The starting design is an antibody Fv modelled against the strands and adjoining loops of a bacterial cupin domain protein, with its heavy chain making most of the contacts.

Starting design: VH: QVQLVQSGAEVKKPGASVKVSCKAFGYTFTFSDIHWVRQAPGQGLEWVGWIIPYSGITRYAQKFQGRVTMTRDTSISTAYMELSRLRSDDTAVYYCAREKLLFFRRFDSWGQGTMVTVSS VL: DIQMTQSPSSVSASVGDRVTIACQASQYINILLNWYQQRPGKAPQLLIYAADSLESGVPSRFSGSGSGTDFTLTINSLQPEDFATYYCQQWKSYPWTFGGGTKLEIK

Target: MKFNAIHVDTHGETHFGDEEFHERELAMGPPPNPVGRLSDFGAVTSMSVISFPAGTEAPAHNAPQPYICIILSGVGEVATSDGHSRRFQAGELLFCNDLTGKGHVTRAITDLTLAFVNRLCR

The two are predicted to dock like this:
Amino acid sequence: MKFNAIHVDTHGETHFGDEEFHERELAMGPPPNPVGRLSDFGAVTSMSVISFPAGTEAPAHNAPQPYICIILSGVGEVATSDGHSRRFQAGELLFCNDLTGKGHVTRAITDLTLAFVNRLCR
Amino acid sequence: QVQLVQSGAEVKKPGASVKVSCKAFGYTFTFSDIHWVRQAPGQGLEWVGWIIPYSGITRYAQKFQGRVTMTRDTSISTAYMELSRLRSDDTAVYYCAREKLLFFRRFDSWGQGTMVTVSS
Amino acid sequence: DIQMTQSPSSVSASVGDRVTIACQASQYINILLNWYQQRPGKAPQLLIYAADSLESGVPSRFSGSGSGTDFTLTINSLQPEDFATYYCQQWKSYPWTFGGGTKLEIK
């Protein structure tokens, strides 16, 4: 299963791409309980929720560690140094993996509420 | 192919208001910002502010705060700038300019300008 | 506010000449600087963004350089259409500000 991500290349340019996870079946209990498809993101160190008023700008910055940004409400826009930008809205996830390089820019297009999930990656 | 077309010249008395329009062509209006920049006769360029057409949210230079209002009508791809309590030093050409949110921000398209003359 | 100082305020040159225009910011702005050309009676047009990146459709005789506080626009082999006023513009912080302009006149 693939999710939107930001990656950095060997020249320090940031790009949109994919974060891919192995799926497996998980039964929610003995029959007749349903069987789901699980994508396990692994352990996390913290989760927080933050709101920004529309027009809030975050200038170029890196991910300080791998994290997941989850859009809970509103519309945000993210620009990568390669000249691309994308809008993200409620229900979308963005994996931020640009630990080095030029970073990315973000702006709240509307009032925006996010969850930040810091990943435990070793 | 991106084009911004502005309303015609205006002559106003001190204390009046003016509303300049900027109609966008050749792109999705709600996917880019509209900035307003003015130029007094024989002078340089001065940033007035911007509007996010998607949400209607604005930012103004502090110098204009309380006198300027930027709005838009997304159904006709048009942005507006209204300047109230006009003074003679508001005499200028007013430009709208498009800016996409990219990593490196810039004004990549400009309207033709609208001359606003304030005289008694 | 970040003040942008351009020099010279005007320059006279001939077709075929090389011209250099300087722009200085009152504070560190990294490479967050654009250059615009304004022909008489016309709207400004983007030439260069990010200090040194040429906008699509702009002739290669235009080039930009610099970072931090000191920036340069260079025009190689001037053409008749290059006689205009040139503005630098910073976007590191609001309000976004322009230099006072450099008027390039034909000799």
């Amino acid at each position: 299963m693939k999710f939107n991500a930001i990656h950095v290349d060997t020249h320090g340019e940031t790009h949109f791409g994919d974060e891919e996870f192995h799926e497996r079946e998980l039964a929610m209990g003995p029959p007749p309980n349903p069987v789901g498809r699980l994508s396990d993101f692994g352990a996390v160190t913290s989760m927080s929720v933050i709101s920004f008023p529309a027009g809030t700008e975050a200038p170029a910055h890196n991910a300080p560690q791998p994290y997941i940004c989850i859009i809970l409400s509103g519309v945000g826009e993210v620009a990568t140094s390669d000249g691309h930008s994308r809008r993200f809205q409620a229900g979308e996830l963005l994996f931020c993996n640009d630990l080095t390089g030029k970073g990315h820019v973000t702006r709240a297009i509307t009032d925006l509420t996010l969850a930040f999930v810091n990943r435990l990656c070793r | 192919q991106v084009q911004l077309v502005q309303s015609g010249a205006e002559v106003k008395k001190p204390g009046a208001s003016v509303k300049v329009s900027c109609k966008a062509f050749g792109y999705t209006f709600t996917f880019s910002d509209i900035h307003w920049v003015r130029q007094a006769p024989g002078q340089g360029l001065e940033w007035v502010g911007w509007i996010i057409p998607y949400s209607g949210i604005t930012r103004y230079a502090q110098k204009f705060q309380g006198r300027v209002t930027m709005t838009r009508d997304t159904s006709i791809s048009t942005a507006y700038m209204e300047l109230s309590r006009l003074r003679s030093d508001d005499t200028a050409v007013y430009y709208c300019a498009r800016e996409k949110l990219l990593f490196f921000r810039r004004f990549d398209s400009w309207g033709q300008g609208t001359m606003v003359t304030v005289s008694s | 506010d970040i003040q942008m100082t351009q020099s010279p305020s005007s320059v006279s040159a001939s077709v075929g000449d090389r011209v250099t225009i300087a722009c200085q910011a009152s504070q560190y702005i990294n490479i967050l600087l654009n250059w615009y050309q304004q022909r008489p009676g016309k709207a400004p047009q983007l030439l260069i963004y990010a200090a040194d990146s040429l906008e699509s459709g702009v002739p290669s005789r235009f080039s930009g350089s610099g970072s931090g506080t000191d920036f340069t626009l260079t025009i190689n082999s001037l053409q008749p259409e290059d006689f205009a006023t040139y503005y630098c513009q910073q976007w590191k912080s609001y309000p976004w500000t322009f230099g006072g302009g450099t008027k390039l006149e034909i000799k």

All structures and rankings here are computed predictions of binding, not measurements. Residues are numbered sequentially along each chain, without an antibody numbering scheme.

In CDR-H1, heavy-chain T30 hydrogen-bonds through its backbone to target R87, and heavy-chain D33 pairs with target R107. In CDR-H2, heavy-chain Y54 rests on target V75, I109 and T110, while heavy-chain S55 hydrogen-bonds to the backbone of target I109. CDR-H3 covers a patch that includes target E77 and V105, and both chains reach target E57. Each variant is built on, and compared with, the best design so far, called the working design.

## Variant 1: heavy-chain 52

Heavy-chain I52 lies against target R107. What happens with the polar substitution I52->N?

Result: The variant ranks far lower, and no reliable bound structure emerges. Isoleucine probably offers the arginine's hydrocarbon stem a nonpolar surface that asparagine cannot supply.

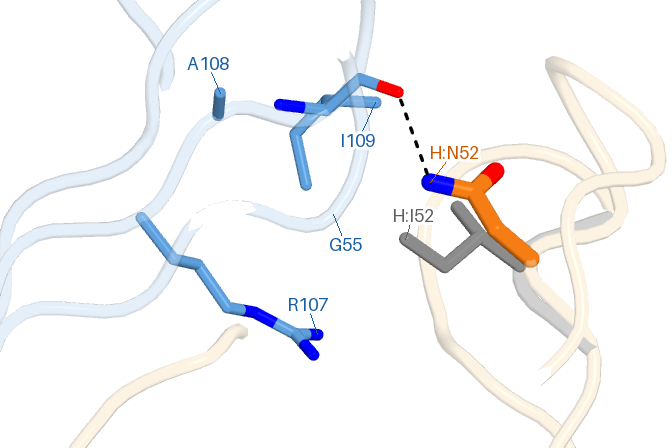
Heavy-chain I52->N near target R107 and I109, with the old side chain in gray, the new one in orange and target residues in blue. The close-ups each come from a single predicted structure, whose polar contacts are dashed; only those that persist from model to model count as bonds in the text.

## Variant 2: heavy-chain 50 and light-chain 94

Heavy-chain W50 grazes target G55, E57 and R107, while light-chain Y94 leans on target E57 and hydrogen-bonds to it. How does heavy-chain W50->N + light-chain Y94->L fare?

Result: It ranks much lower, with its placement on the target uncertain. Leucine cannot make tyrosine's hydrogen bond, and asparagine lacks tryptophan's bulk. Either loss could be responsible.

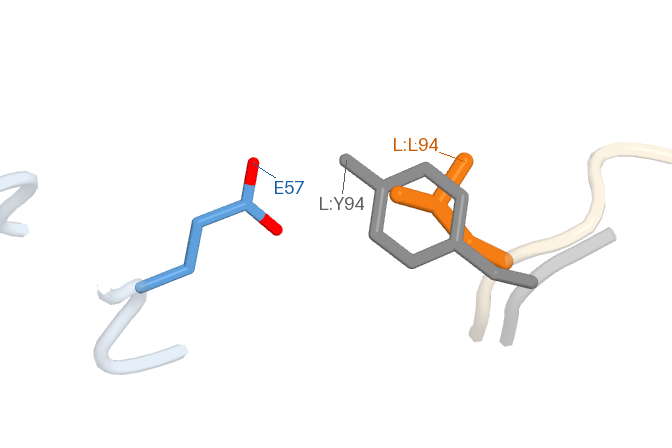
Light-chain Y94->L beside target E57, with the variant overlaid on the working design's pose.

## Variant 3: heavy-chain 50 and 59

Heavy-chain R59 only brushes target G55, and heavy-chain W50 sits just as lightly on target G55, E57 and R107. What does W50->L + R59->Q do?

Result: The pair ranks far lower and yields no dependable pose. Such faint contacts do not explain the drop. Both variants lacking the tryptophan do poorly, so it may brace the binding loops, but neither isolates it.

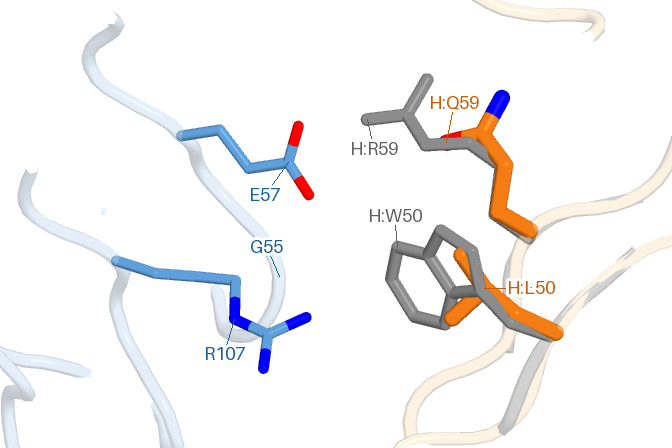
Heavy-chain W50->L + R59->Q near target G55, E57 and R107, overlaid on the working design's pose.

## Variant 4: heavy-chain 105

Heavy-chain R105 forms a salt bridge with target E57 but also lies near the like charge of target R107. How does the balance shift when R105->I removes its charge?

Result: This variant ranks far lower, and its contacts cannot be read with confidence. The attraction to the glutamate seems to outweigh any repulsion between the arginines.

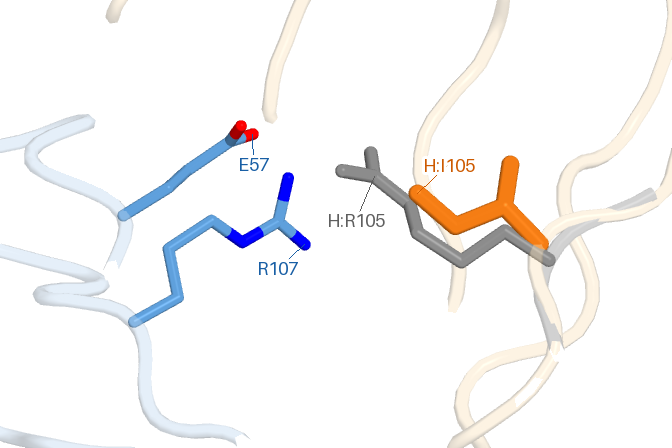
Heavy-chain R105->I near target E57 and R107, superimposed on the working design's pose.

## Variant 5: heavy-chain 104

Heavy-chain F104 has no consistent contact with the target. What follows when F104->Y adds a hydroxyl to its ring?

Result: The variant ranks higher and becomes the working design. The tyrosine lightly touches target S81 and K102. Its hydroxyl may suit this polar edge, although contacts so light are only a partial explanation.

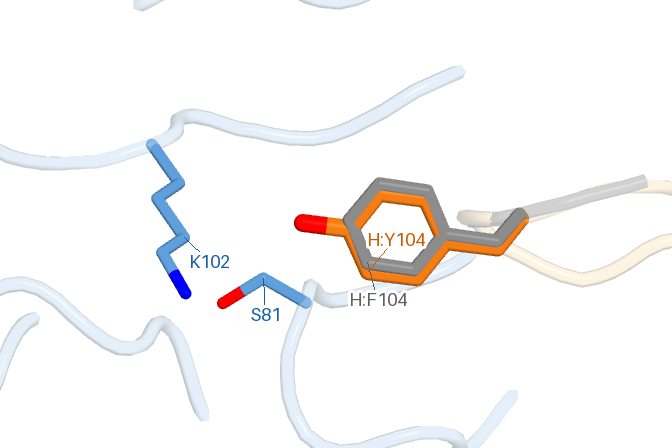
Heavy-chain F104->Y beside target S81 and K102.

## Variant 6: heavy-chain 102

Heavy-chain L102 skims target A79, G83, S85 and V105. Where does the polar substitution L102->N rank?

Result: It ranks about level and is not kept. The asparagine hydrogen-bonds to the backbone of target G83, while neighbouring heavy-chain L101 trades packing on target R107 for target A79. Gains and losses may cancel.

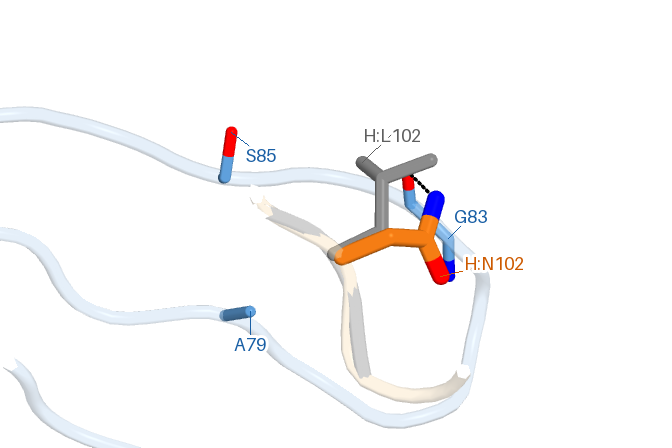
Heavy-chain L102->N near target A79, G83 and S85.

## Variant 7: heavy-chain 103

In the working design, heavy-chain F103 nestles among target A60, A79, T80, S81, K102, H104 and V105. How does F103->I, which keeps the position nonpolar, compare?

Result: Isoleucine ranks far lower, leaving the pose in doubt. A short, branched side chain probably cannot span the surface that a flat aromatic ring covers.

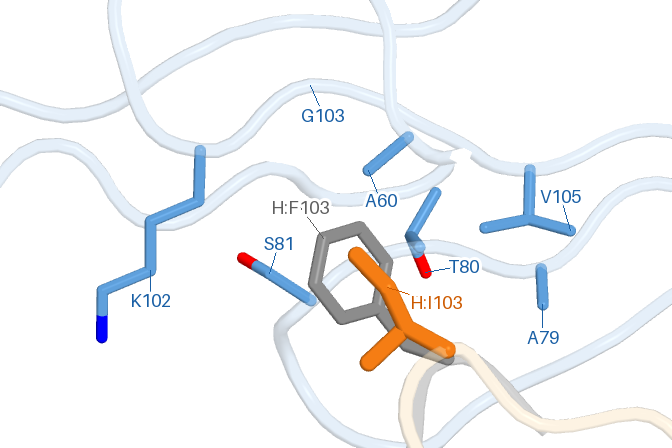
Heavy-chain F103->I among target A60, T80, S81, K102 and V105.

## Variant 8: heavy-chain 33

Heavy-chain D33 makes a salt bridge with target R107. What is the effect of reversing its charge with D33->R?

Result: The reversal ranks far lower, and no trustworthy complex is predicted. It likely replaces an attraction with a repulsion, and the longer side chain may also crowd the site.

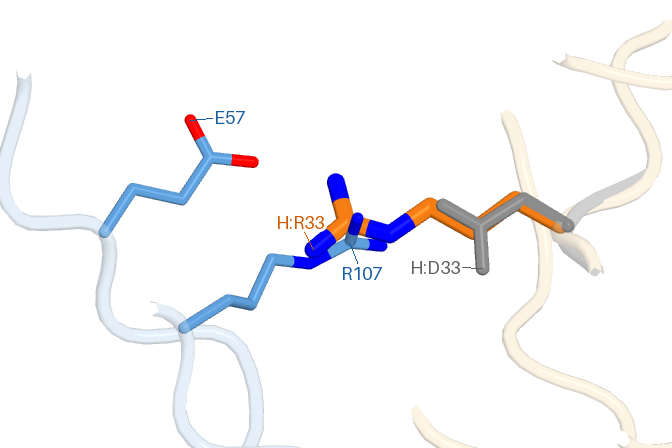
Heavy-chain D33->R near target E57 and R107, overlaid on the working design's pose.

## Variant 9: heavy-chain 105

Heavy-chain R105 pairs with target E57, close to target R107. What if R105->N puts a neutral hydrogen-bond donor there?

Result: Like isoleucine, asparagine ranks far lower and gives no reliable placement. Polarity alone appears insufficient: the position probably needs arginine's charge, its reach, or both.

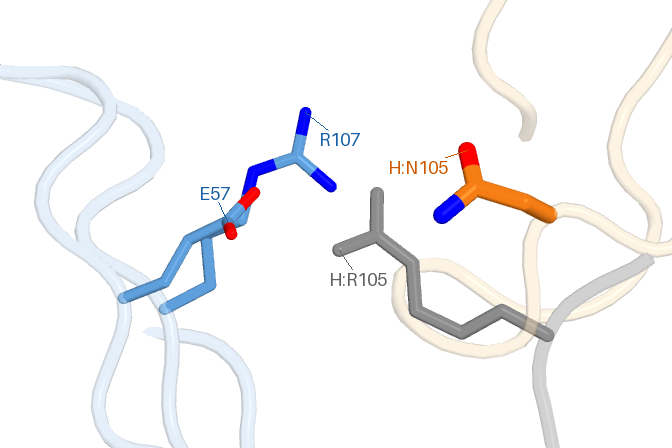
Heavy-chain R105->N near target E57 and R107, superimposed on the working design's pose.

## Variant 10: heavy-chain 103

The ring of heavy-chain F103 covers the patch around target A60, T80 and V105. How does proline's ring, introduced by F103->P, serve here?

Result: It ranks much lower, and the bound arrangement is uncertain. As with isoleucine, lost aromatic surface is the likely cause. Proline also restricts the backbone and may reshape CDR-H3.

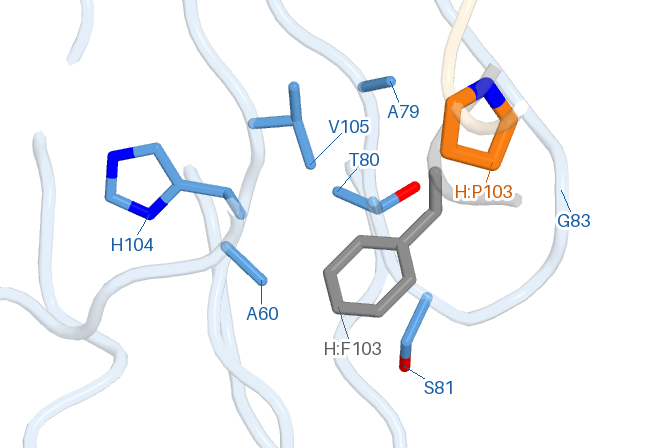
Heavy-chain F103->P among target A60, T80, S81, H104 and V105.

## Variant 11: heavy-chain 101

Heavy-chain L101 rests against target E77 and R107, with a backbone hydrogen bond to target S85. What comes of enlarging it with L101->F?

Result: Phenylalanine ranks higher and joins heavy-chain Y104 in the working design. It keeps those contacts and adds target A79, V105 and T106, while heavy-chain I52 gains packing against target I109. The broader ring probably covers the face of these strands more fully than leucine does.

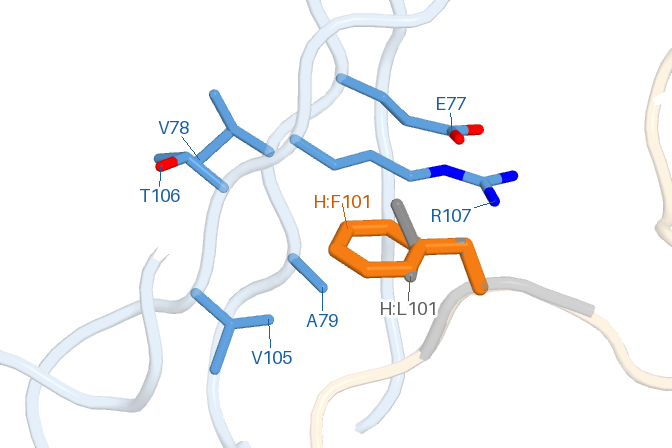
Heavy-chain L101->F with target E77, A79, V105, T106 and R107.

## Variant 12: heavy-chain 52

Heavy-chain I52 now sits against target I109. How does this position respond to an aromatic ring, I52->Y?

Result: The variant ranks far lower. Yet the tyrosine still touches target I109 and hydrogen-bonds to target E77, and heavy-chain F31 and Y54 gain packing against target R87, while heavy-chain F103 loses target A79. These contacts do not account for the drop. Since asparagine also fares poorly, the site may prefer a compact nonpolar residue.

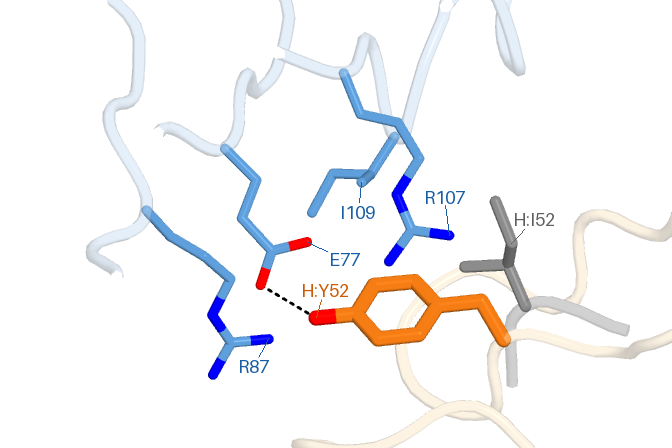
Heavy-chain I52->Y with target E77, R87, R107 and I109.

## Variant 13: heavy-chain 101 and light-chain 94

Heavy-chain F101 covers target E77, A79, V105, T106 and R107, and light-chain Y94 hydrogen-bonds to target E57. What happens with heavy-chain F101->H + light-chain Y94->K?

Result: Together they rank far lower. The histidine hydrogen-bonds to target E77 and R107, and the lysine forms a salt bridge with target E57. However, the histidine misses target A79, V105 and T106, and the lysine lacks tyrosine's packing. The polar bonds may not repay the lost packing and the cost of shedding water, though neither substitution can be blamed alone.

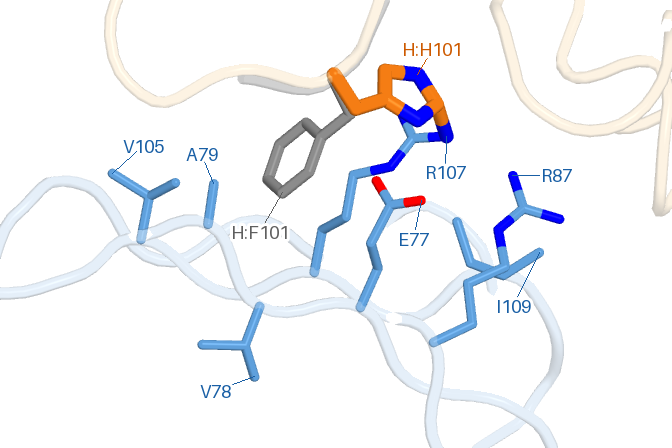
Heavy-chain F101->H with target E77, A79, V105 and R107.

## Variant 14: heavy-chain 101

The patch under heavy-chain F101 includes both acidic target E77 and basic target R107. How does a negative charge, F101->E, fare there?

Result: Glutamate ranks lower. It gives up the ring's contacts and lies against target G83 instead. Heavy-chain L102 picks up target E77 and R107, and heavy-chain I52 also meets that arginine, which may cushion the loss. Despite its charges, this patch seems to favor nonpolar cover.

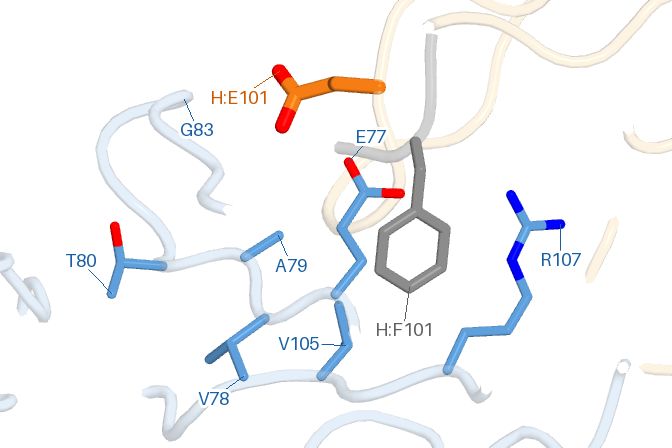
Heavy-chain F101->E with target E77, A79, G83, V105 and R107.

## Variant 15: heavy-chain 57 and 103

Heavy-chain I57 touches target A54, and heavy-chain F103 occupies the patch beside target K102. What do the two hydroxyls of I57->S + F103->Y bring?

Result: The ranking is essentially unchanged, and the working design stays as it is. The serine keeps target A54 and hydrogen-bonds to its backbone. The tyrosine retains the ring's packing, apart from target A79, and bonds to the backbone of target K102. Keeping the aromatic ring probably explains the tolerance, although opposing effects could be hidden in the pair.

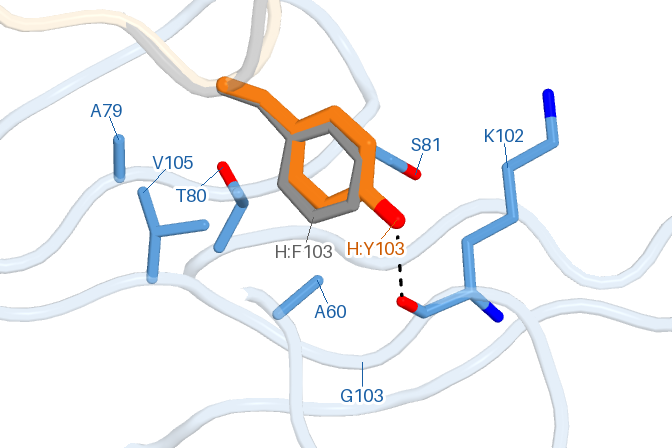
Heavy-chain F103->Y among target A60, T80, S81, K102 and V105.

## Variant 16: heavy-chain 31 and 57

Heavy-chain F31 grazes target R87, and heavy-chain I57 leans on target A54. Where does F31->D + I57->V rank?

Result: It ranks higher, and both substitutions are carried forward. The valine meets target G55 as well as A54, the aspartate only brushes target R87, and heavy-chain F103 loses target A79. Valine may fit more snugly, and aspartate may benefit from the nearby positive charge, but their contributions cannot be separated.

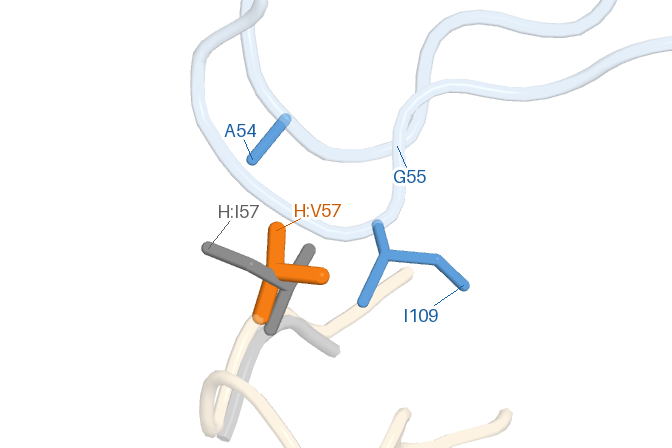
Heavy-chain I57->V near target A54, G55 and I109.

## What this target wants

The best design is variant 16, carrying heavy-chain F31->D + I57->V + L101->F + F104->Y. It ranks far higher than the start, and its interface is predicted with confidence.

Final design: VH: QVQLVQSGAEVKKPGASVKVSCKAFGYTFTDSDIHWVRQAPGQGLEWVGWIIPYSGVTRYAQKFQGRVTMTRDTSISTAYMELSRLRSDDTAVYYCAREKFLFYRRFDSWGQGTMVTVSS VL: DIQMTQSPSSVSASVGDRVTIACQASQYINILLNWYQQRPGKAPQLLIYAADSLESGVPSRFSGSGSGTDFTLTINSLQPEDFATYYCQQWKSYPWTFGGGTKLEIK

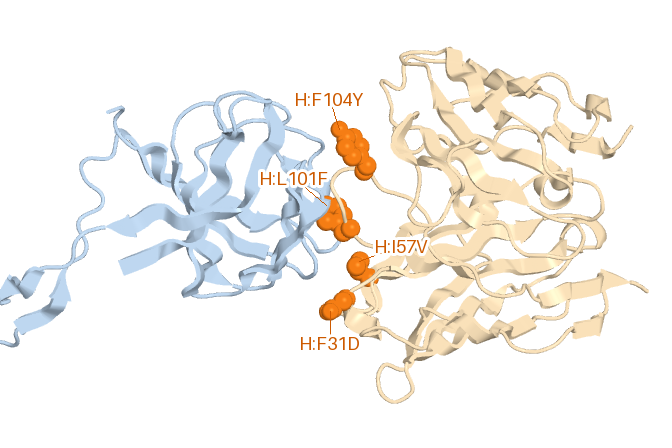
The whole final complex, with the target in pale blue, the binder in pale orange and side chains that differ from the start as orange spheres.

The predictions favor aromatic rings in CDR-H3: phenylalanine at heavy-chain 101 across the strands bearing target E77 and R107, and phenylalanine, or possibly tyrosine, at heavy-chain 103 among target A60, T80 and V105. Tyrosine is preferred over phenylalanine at the neighbouring edge position, heavy-chain 104.

They also favor complementary charges, with heavy-chain D33 facing target R107 and heavy-chain R105 facing target E57, along with a compact isoleucine at heavy-chain 52. Heavy-chain W50 and light-chain Y94 seem worth keeping, and heavy-chain D31 and V57 help as a pair, though all four were examined only in double substitutions. Heavy-chain 57 and 102 appear to allow some variety.

The changes to avoid, by these predictions, are breaking either salt bridge, removing the aromatic ring at heavy-chain 103, placing an acid at heavy-chain 101, and making heavy-chain 52 polar or bulky. Extra hydrogen bonds are no guarantee of better predicted binding, especially when they come at the expense of packing.